The starting design is a 115-residue nanobody set against the flavodoxin-like domain of coenzyme F420H(2) oxidase from Methanothermobacter thermautotrophicus. Its CDR2 lies across the target's helices, while CDR3 reaches a neighbouring strand and loop. Every structure here, and every gain, loss or tie, is a computed estimate rather than a measurement.

Target sequence: VTVIYDTMHHSTAMMAHAIAEGAMSEGADVRVYYLHEDDRSEIVKDILDSHAIALGAPAIYDEPYPSVGDLLMYLRGLKFNRTGQRRAMVFGSMGGRGGATGTMQKLLADAGFDVMEADEIYYVPNNEELDACFEAGRRLA

Starting binder: QLQLVESGGGLVQAGGSMRLSCAASRNIIGYSMGWHRQAPGKQRELVAKILYTWTRYADSVKGRFTISRDNTKNTVYLQMNSLKVEDTAVYYCAAYDIKYQEEYWGQGTQVTVSS

Predicted starting complex, target first:
């Protein structure tokens, strides 16, 4: 399982770690990437080797955060992933208005992923919402 | 290398309170921090863990213990209230870096609860 996120504050990072811990509890190999700092070539390589991915972004705008959008366009351009071979989930933290998770889900589906329901929260996630992220990570594994 | 140093342990009467501290040698933002304990003759067990604001507790300590952190001081705390004799153990601070799957441990601090 590959978990990829970008964030403007800690909220999306907390969700990414909770999802990763959930997947690890099912015995999955998990890698967590921070898109701002990590090498895109390594991220794409791990995505290709994974049966499931989780992709997260801050949901401050109606569109995906630019770095995440760039990754999604790259994955769509590869078009090698067939429906049902790789599962994907989307997550994000809402900062008042807008949510980009629906757009991200559509772009992942266009790239051939089997896309799960999004996990969206407003502002900073509480313990219950992070426990739900953990459970989503368990199902993604 | 991340170094962790526990303090605050000692002797306390049953029903009493005690706060443990874990000072880290550098920034702990992004680490999953936790407290574990090992009673004589028993296996080490998780007591509490915290990642940013996400906290989780062992059932045996829920409602009595509170984990917290101060990122400006690189310190994690364990507030222990309503202490019981069965809470007697060596308490260890731990840090987990999920990206590199690396664990760091402190040397431990003794907590003894007398009846």
């Amino acid at each position: 399982v590959t978990v990829i996120y970008d964030t403007m504050h800690h909220s999306t990072a907390m969700m990414a770690h909770a999802i990763a811990e959930g997947a690890m509890s099912e015995g999955a190999d998990v890698r967590v990437y921070y898109l701002h700092e990590d090498d895109r070539s390594e991220i794409v390589k791990d995505i290709l080797d994974s049966h499931a991915i989780a992709l997260g972004a801050p949901a401050i705008y109606d569109e995906p955060y630019p770095s995440v959008g760039d990754l999604l366009m790259y994955l769509r351009g590869l078009k090698f992933n067939r429906t049902g071979q790789r599962r994907a989930m989307v997550f994000g933290s809402m900062g008042g208005r807008g949510g980009a998770t629906g757009t991200m889900q559509k772009l992942l589906a266009d790239a051939g992923f089997d896309v799960m329901e999004a996990d969206e929260i407003y502002y900073v996630p509480n313990n219950e919402e992070l426990d739900a992220c953990f459970e989503a990570g368990r199902r993604l594994a | 290398q991340l170094q962790l140093v526990e303090s605050g342990g000692g002797l306390v009467q049953a029903g009493g309170s005690m706060r443990l501290s874990c000072a880290a040698s550098r920034n702990i933002i992004g680490y999953s921090m936790g407290w574990h304990r090992q009673a004589p003759g028993k296996q080490r067990e998780l007591v509490a863990k915290i990642l940013y604001t996400w906290t989780r507790y062992a059932d045996s300590v829920k409602g009595r213990f509170t984990i917290s952190r101060d990122n400006t001081k690189n310190t994690v705390y364990l507030q222990m209230n309503s202490l019981k004799v069965e809470d007697t153990a060596v308490y260890y601070c731990a840090a987990y870096d999920i990206k590199y799957q690396e664990e760091y441990w402190g040397q431990g601090t003794q907590v003894t609860v007398s009846s």

Numbering runs sequentially along each chain, not by an antibody scheme. The binder's Trp54 sits among target Ala18, Asn127, Leu130 and Phe134 and hydrogen-bonds to Asp131. Binder Lys49 and Arg56 both form salt bridges with target Glu21. In CDR3, Tyr96 and Ile98 rest against target Met24, and Lys99 pairs with target Asp38. Each variant is built on the best design so far, called the template.

The first variant swaps glycine 30 to tyrosine and glutamine 101 to phenylalanine. Gly30 only grazes target His17, and Gln101 hydrogen-bonds to the backbone of target Val30. Relative to the start, the pair slightly strengthens the predicted association, and this variant becomes the template. The pose shifts, with Tyr30 meeting target His10 and Phe101 covering target His17, Ala20, Glu21, Met24 and Val32. Burying that largely nonpolar patch may help, though neither swap is tested alone.

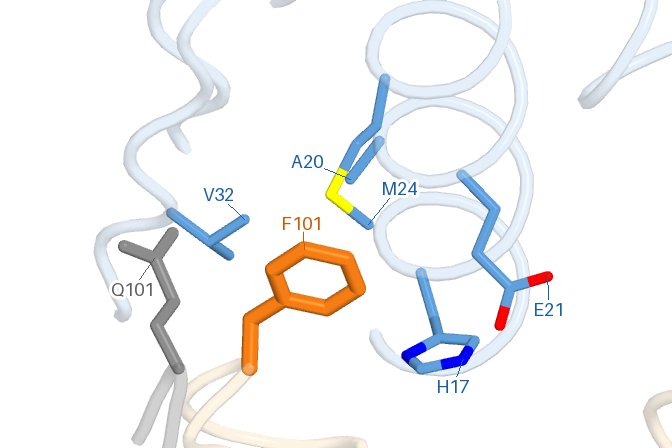
Glutamine 101 to phenylalanine beside target His17, Ala20, Glu21, Met24 and Val32, with the old side chain gray, the new one orange and target residues blue. Throughout, dashed lines are the polar contacts of just the one model drawn; some don't hold up in repeat predictions, and the text doesn't count them.

The next variant changes leucine 51 to tyrosine and lysine 99 to arginine. In the template, Leu51 touches target Met14, while Lys99 contacts target Tyr5 and Tyr34 and pairs with Glu37. The prediction is a probable wash, so the template stays. Tyr51 spans target Met14 and His17, and Arg99 bridges to both target Glu37 and Asp38. However, binder Tyr30 and Ser32 lose their hold on target His10 and His17, which may cancel those gains.

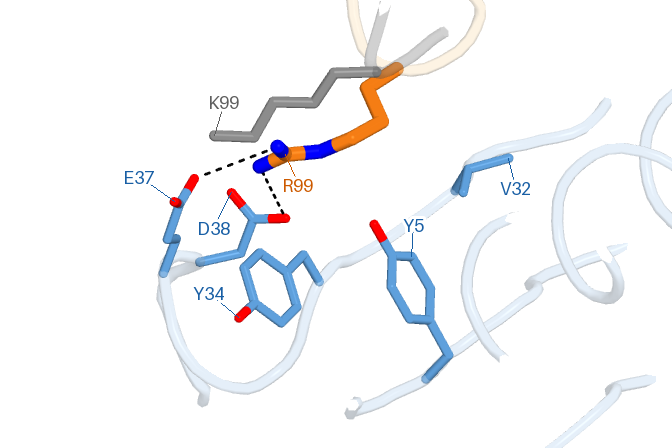
Lysine 99 to arginine, with target Tyr5, Val32, Tyr34, Glu37 and Asp38.

Tyrosine 30 to glycine is paired with threonine 53 to serine. Tyr30 leans on target His10, and Thr53 hydrogen-bonds to target Asn127. The model says the interface is about as strong as before, and the template is kept. Ser53 preserves the hydrogen bonds, while Gly30 makes no lasting contact. This suggests that neither the tyrosine ring nor the threonine methyl contributes much in this pose.

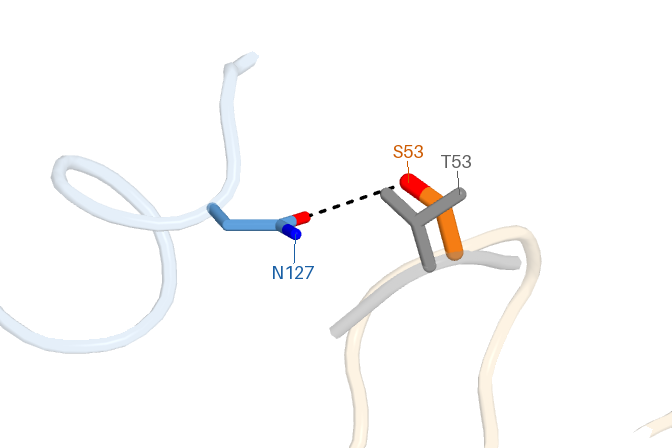
Threonine 53 to serine beside target Asn127.

Another variant combines lysine 99 to arginine with phenylalanine 101 to arginine. Lys99 pairs with target Glu37, and Phe101 covers the patch around target Ala20 and Met24. The swaps make a better predicted binder, which becomes the template. The pose shifts again, and Arg99 lies along target Val32 and Tyr34 while pairing with Glu37 and Asp38. Arg101 bridges to target Asp29 and rests against target Arg31 despite their like charges, and binder Ile98 picks up target Met24 and Val32. The likely benefit is fuller pairing with the acidic loop residues while the nonpolar patch stays covered, but the two swaps share the credit.

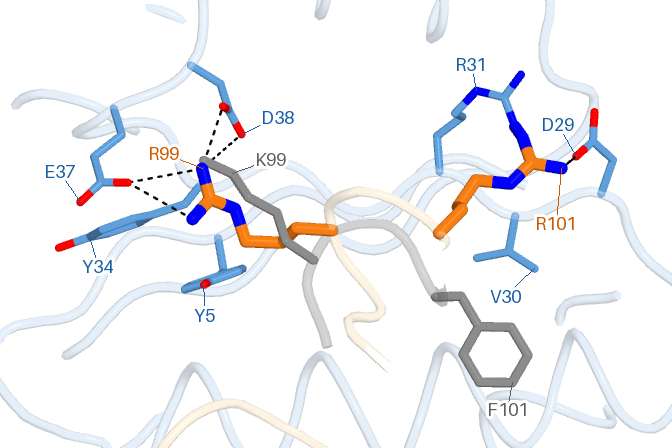
Lysine 99 to arginine and phenylalanine 101 to arginine, with target residues including Asp29, Arg31, Tyr34, Glu37 and Asp38.

Threonine 53 to asparagine and threonine 55 to asparagine alter two residues that now only brush the target around Asn127. The result is a comparable hit in the model and is not carried forward. Both asparagines remain at the fringe, and binder Tyr52 gains a hydrogen bond to target His10. Exchanging small polar groups probably matters little where contact is so light.

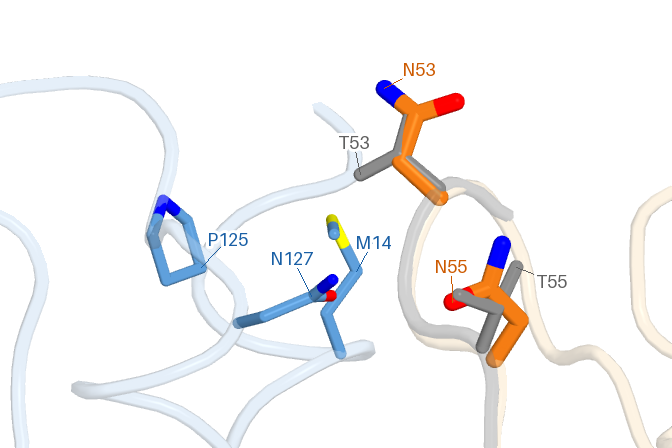
Threonines 53 and 55 to asparagine, near target Met14, Pro125 and Asn127.

Tyrosine 30 to glycine returns alongside arginine 101 to leucine. Tyr30 touches target His10, and Arg101 engages target Asp29 and Arg31. Relative to the template, these swaps weaken the predicted association and are dropped. Gly30 has no stable partner, Leu101 merely skims target Arg31, and binder Tyr96 leaves target Met24. Since glycine at 30 is tolerated in the earlier pose, the lost salt bridge is the likelier cause, though it is not isolated.

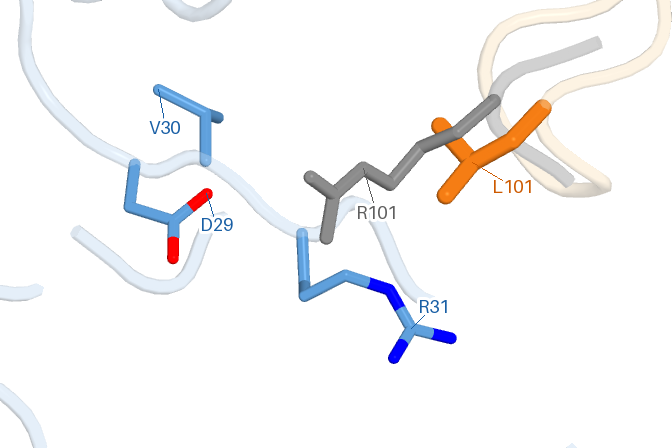
Arginine 101 to leucine, with target Asp29, Val30 and Arg31.

Threonine 53 to serine is now combined with isoleucine 98 to leucine. Thr53 is peripheral, whereas Ile98 fits among target His17, Ala20, Met24 and Val32. The computed verdict is probable impairment, and the template stands. Leu98 keeps most of those neighbours but misses Ala20, and binder Tyr30 and Tyr96 lose their packing on the target. Ser53 changes little, so the patch plausibly prefers the shape of isoleucine, which branches closer to the backbone.

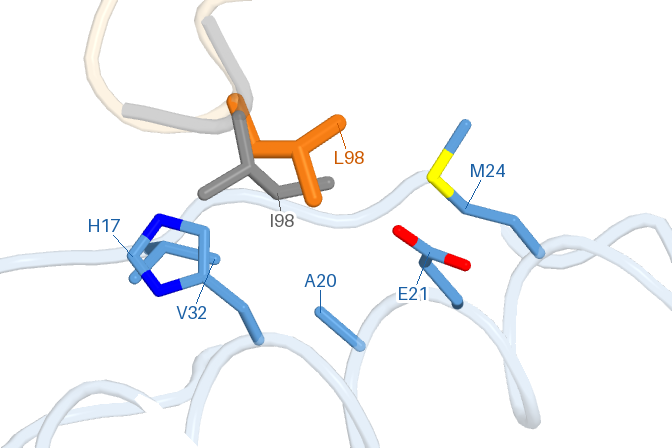
Isoleucine 98 to leucine among target His17, Ala20, Glu21, Met24 and Val32.

A single swap, arginine 56 to asparagine, addresses one of the salt bridges to target Glu21. The model says it weakens the interface, so Arg56 is retained. Asn56 makes only glancing contact with target Asp131, while binder Lys49 and Trp54 settle against target Glu21. That added packing apparently cannot replace a long, positive side chain beside the carboxylate.

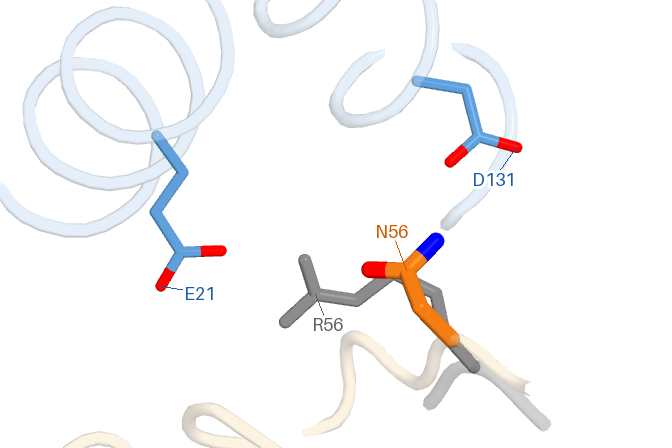
Arginine 56 to asparagine, with target Glu21 and Asp131.

The following variant takes arginine 99 to tryptophan and arginine 101 to aspartate. In the template, Arg99 pairs with target Glu37 and Asp38, and Arg101 with target Asp29. The swaps make a far poorer predicted binder, and it is set aside. The model cannot place it reliably, so there are no new contacts to interpret. Removing two positive charges and adding a negative one opposite acidic loops is a reasonable explanation.

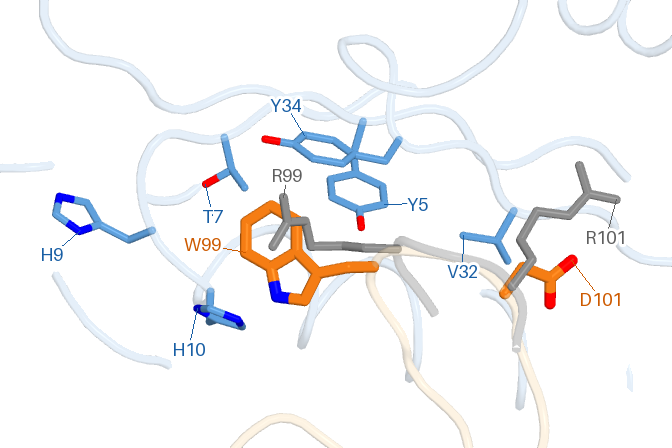
Arginine 99 to tryptophan and arginine 101 to aspartate, with the old binder overlaid on the new pose near target Tyr5, Thr7, His9, His10, Val32 and Tyr34.

Leucine 51 to serine changes a residue that now rests on target His17. This variant is predicted to be a comparable hit, leaving the template unchanged. Ser51 hydrogen-bonds to target Glu21, and binder Tyr52 spreads onto target Ala13 and His17. The new polar contact and the neighbouring ring seem to make up for the missing leucine.

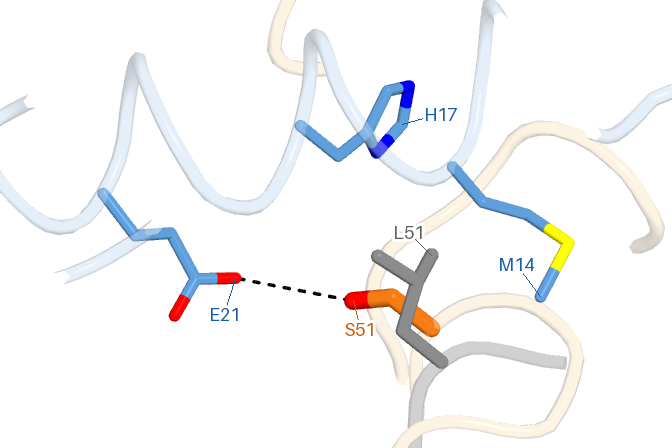
Leucine 51 to serine beside target Met14, His17 and Glu21.

Tryptophan 54 to serine replaces the ring lying among target Ala18, Asn127, Leu130 and Phe134 and bonded to Asp131. The swap greatly weakens the computed association and is not kept. No dependable pose emerges. Serine is presumably much too small to fill the space between these helices.

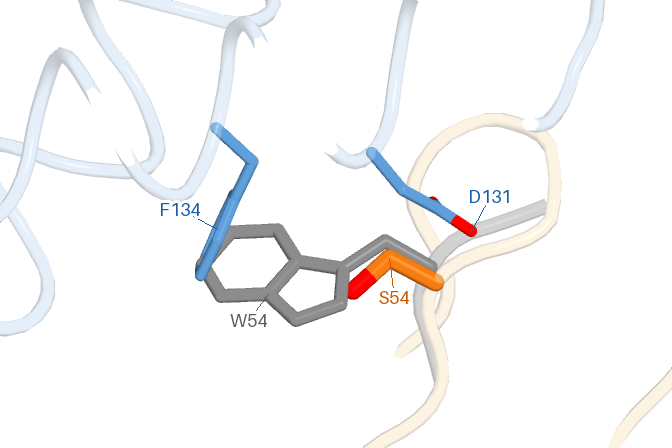
Tryptophan 54 to serine, with the old binder overlaid on the new pose near target Asp131 and Phe134.

Tryptophan 54 to isoleucine comes with arginine 99 to leucine. Trp54 occupies that same helical pocket, and Arg99 pairs with target Glu37 and Asp38. The prediction is probable impairment, and by a wide margin, so the template holds. Ile54 still touches target Ala18, Leu130 and Phe134 but lacks the bond to Asp131. Leu99 meets target Val32 and Tyr33 without any salt bridge, and binder Arg56 loses target Glu21. Nonpolar contact alone appears insufficient, though the cost cannot be divided between the swaps.

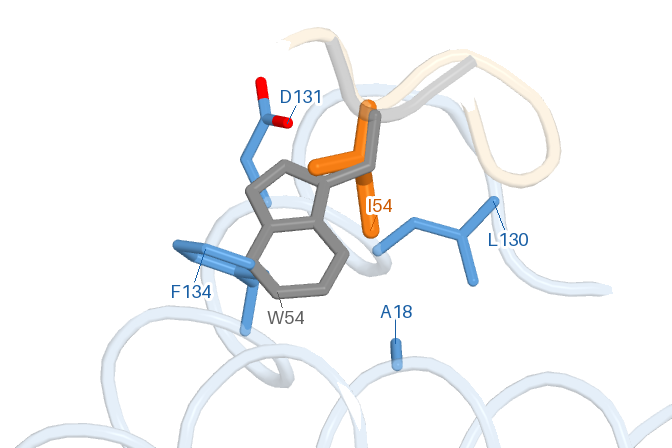
Tryptophan 54 to isoleucine among target Ala18, Leu130, Asp131 and Phe134.

Tryptophan 54 to methionine and arginine 99 to valine start from the same pocket contacts and salt bridges. The model says they weaken the interface severely, and neither is adopted. The binder's placement is too uncertain to read. Flexible methionine probably cannot mimic a flat indole and its hydrogen-bond donor, and valine offers the acidic loop no charge.

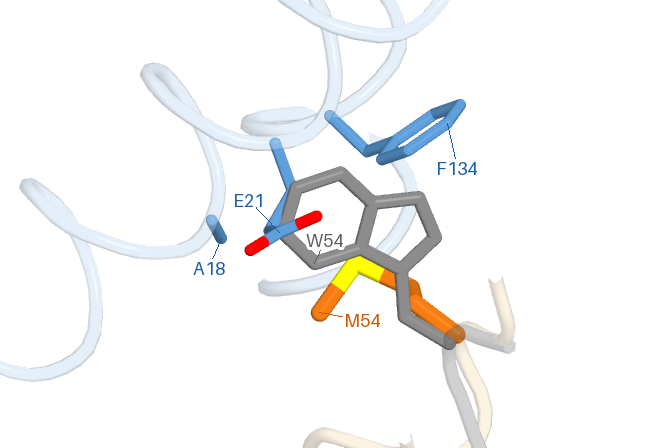
Tryptophan 54 to methionine, with the old binder overlaid on the new pose near target Ala18, Glu21 and Phe134.

Leucine 51 to tyrosine is then made alone, with Leu51 lying against target His17. The swap makes a better predicted binder, which becomes the template. Tyr51 keeps that contact and extends to target Met14, so its broader ring likely covers more of the helix. The earlier tie involving this swap starts from a different pose and includes lost CDR1 contacts, which may mask the benefit there.

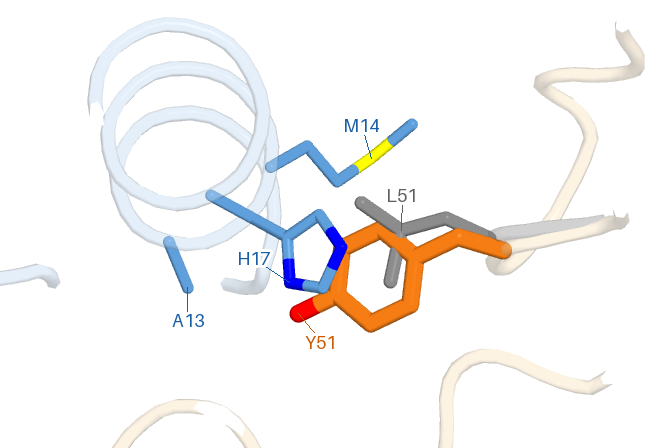
Leucine 51 to tyrosine beside target Ala13, Met14 and His17.

In CDR1, tyrosine 30 to aspartate accompanies serine 32 to asparagine. Tyr30 now scarcely reaches target His10, and Ser32 only grazes target His17 and Glu21. The variant is a comparable hit by computation, and the template stays. Asp30 remains marginal, while Asn32 hydrogen-bonds to both target His17 and Glu21. The contacts do not explain why these bonds bring no gain.

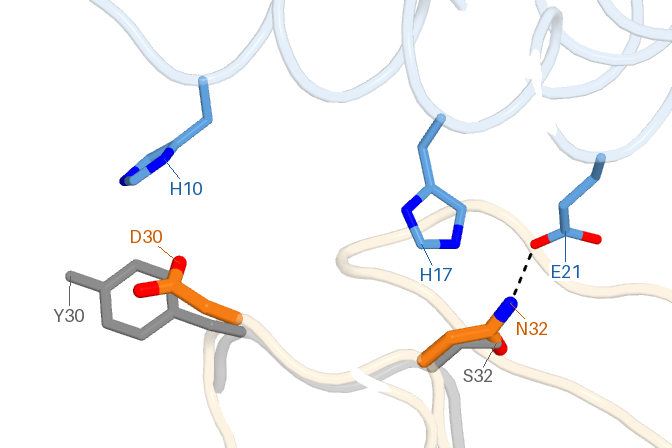
Serine 32 to asparagine and tyrosine 30 to aspartate, with target His10, His17 and Glu21.

The best design overall carries glycine 30 to tyrosine, leucine 51 to tyrosine, lysine 99 to arginine and glutamine 101 to arginine. It is predicted to be far better than the start, with moderate confidence in the modelled interface.

Final binder: QLQLVESGGGLVQAGGSMRLSCAASRNIIYYSMGWHRQAPGKQRELVAKIYYTWTRYADSVKGRFTISRDNTKNTVYLQMNSLKVEDTAVYYCAAYDIRYREEYWGQGTQVTVSS

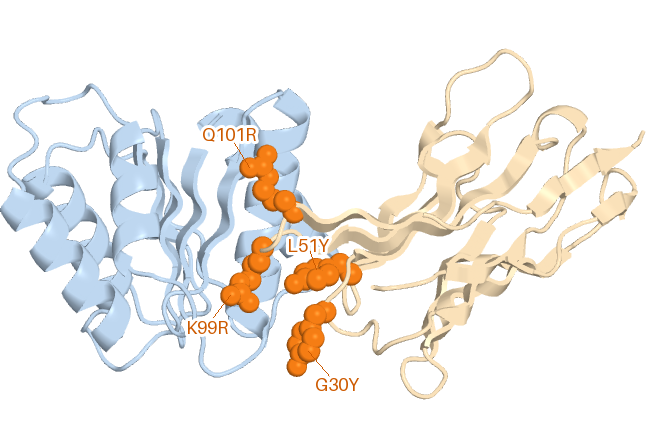
The whole final complex, with the target pale blue, the binder pale orange and side chains that differ from the start as orange spheres.

The predictions favor a binder that covers the target's helices with nonpolar side chains and meets its acidic residues with positive ones. On the helices, they favor tryptophan at 54 for the pocket by target Leu130, Asp131 and Phe134, tyrosine at 51 over target Met14 and His17, and isoleucine at 98 by target Ala20 and Met24. For charge, they favor arginine at 56 facing target Glu21, at 99 facing target Glu37 and Asp38, and at 101 facing target Asp29. The evidence for 51, 54 and 56 includes single swaps, whereas that for 98, 99 and 101 comes from pairs. Binder Lys49, Tyr52 and Tyr96 also make contact but are untested.

Binder positions 30, 32, 53 and 55 appear more tolerant, and extra hydrogen bonds there need not improve predicted binding. The changes to avoid, according to the model, are shrinking Trp54, removing or reversing the charges of the three arginines, and probably even the modest reshaping of Ile98 to leucine.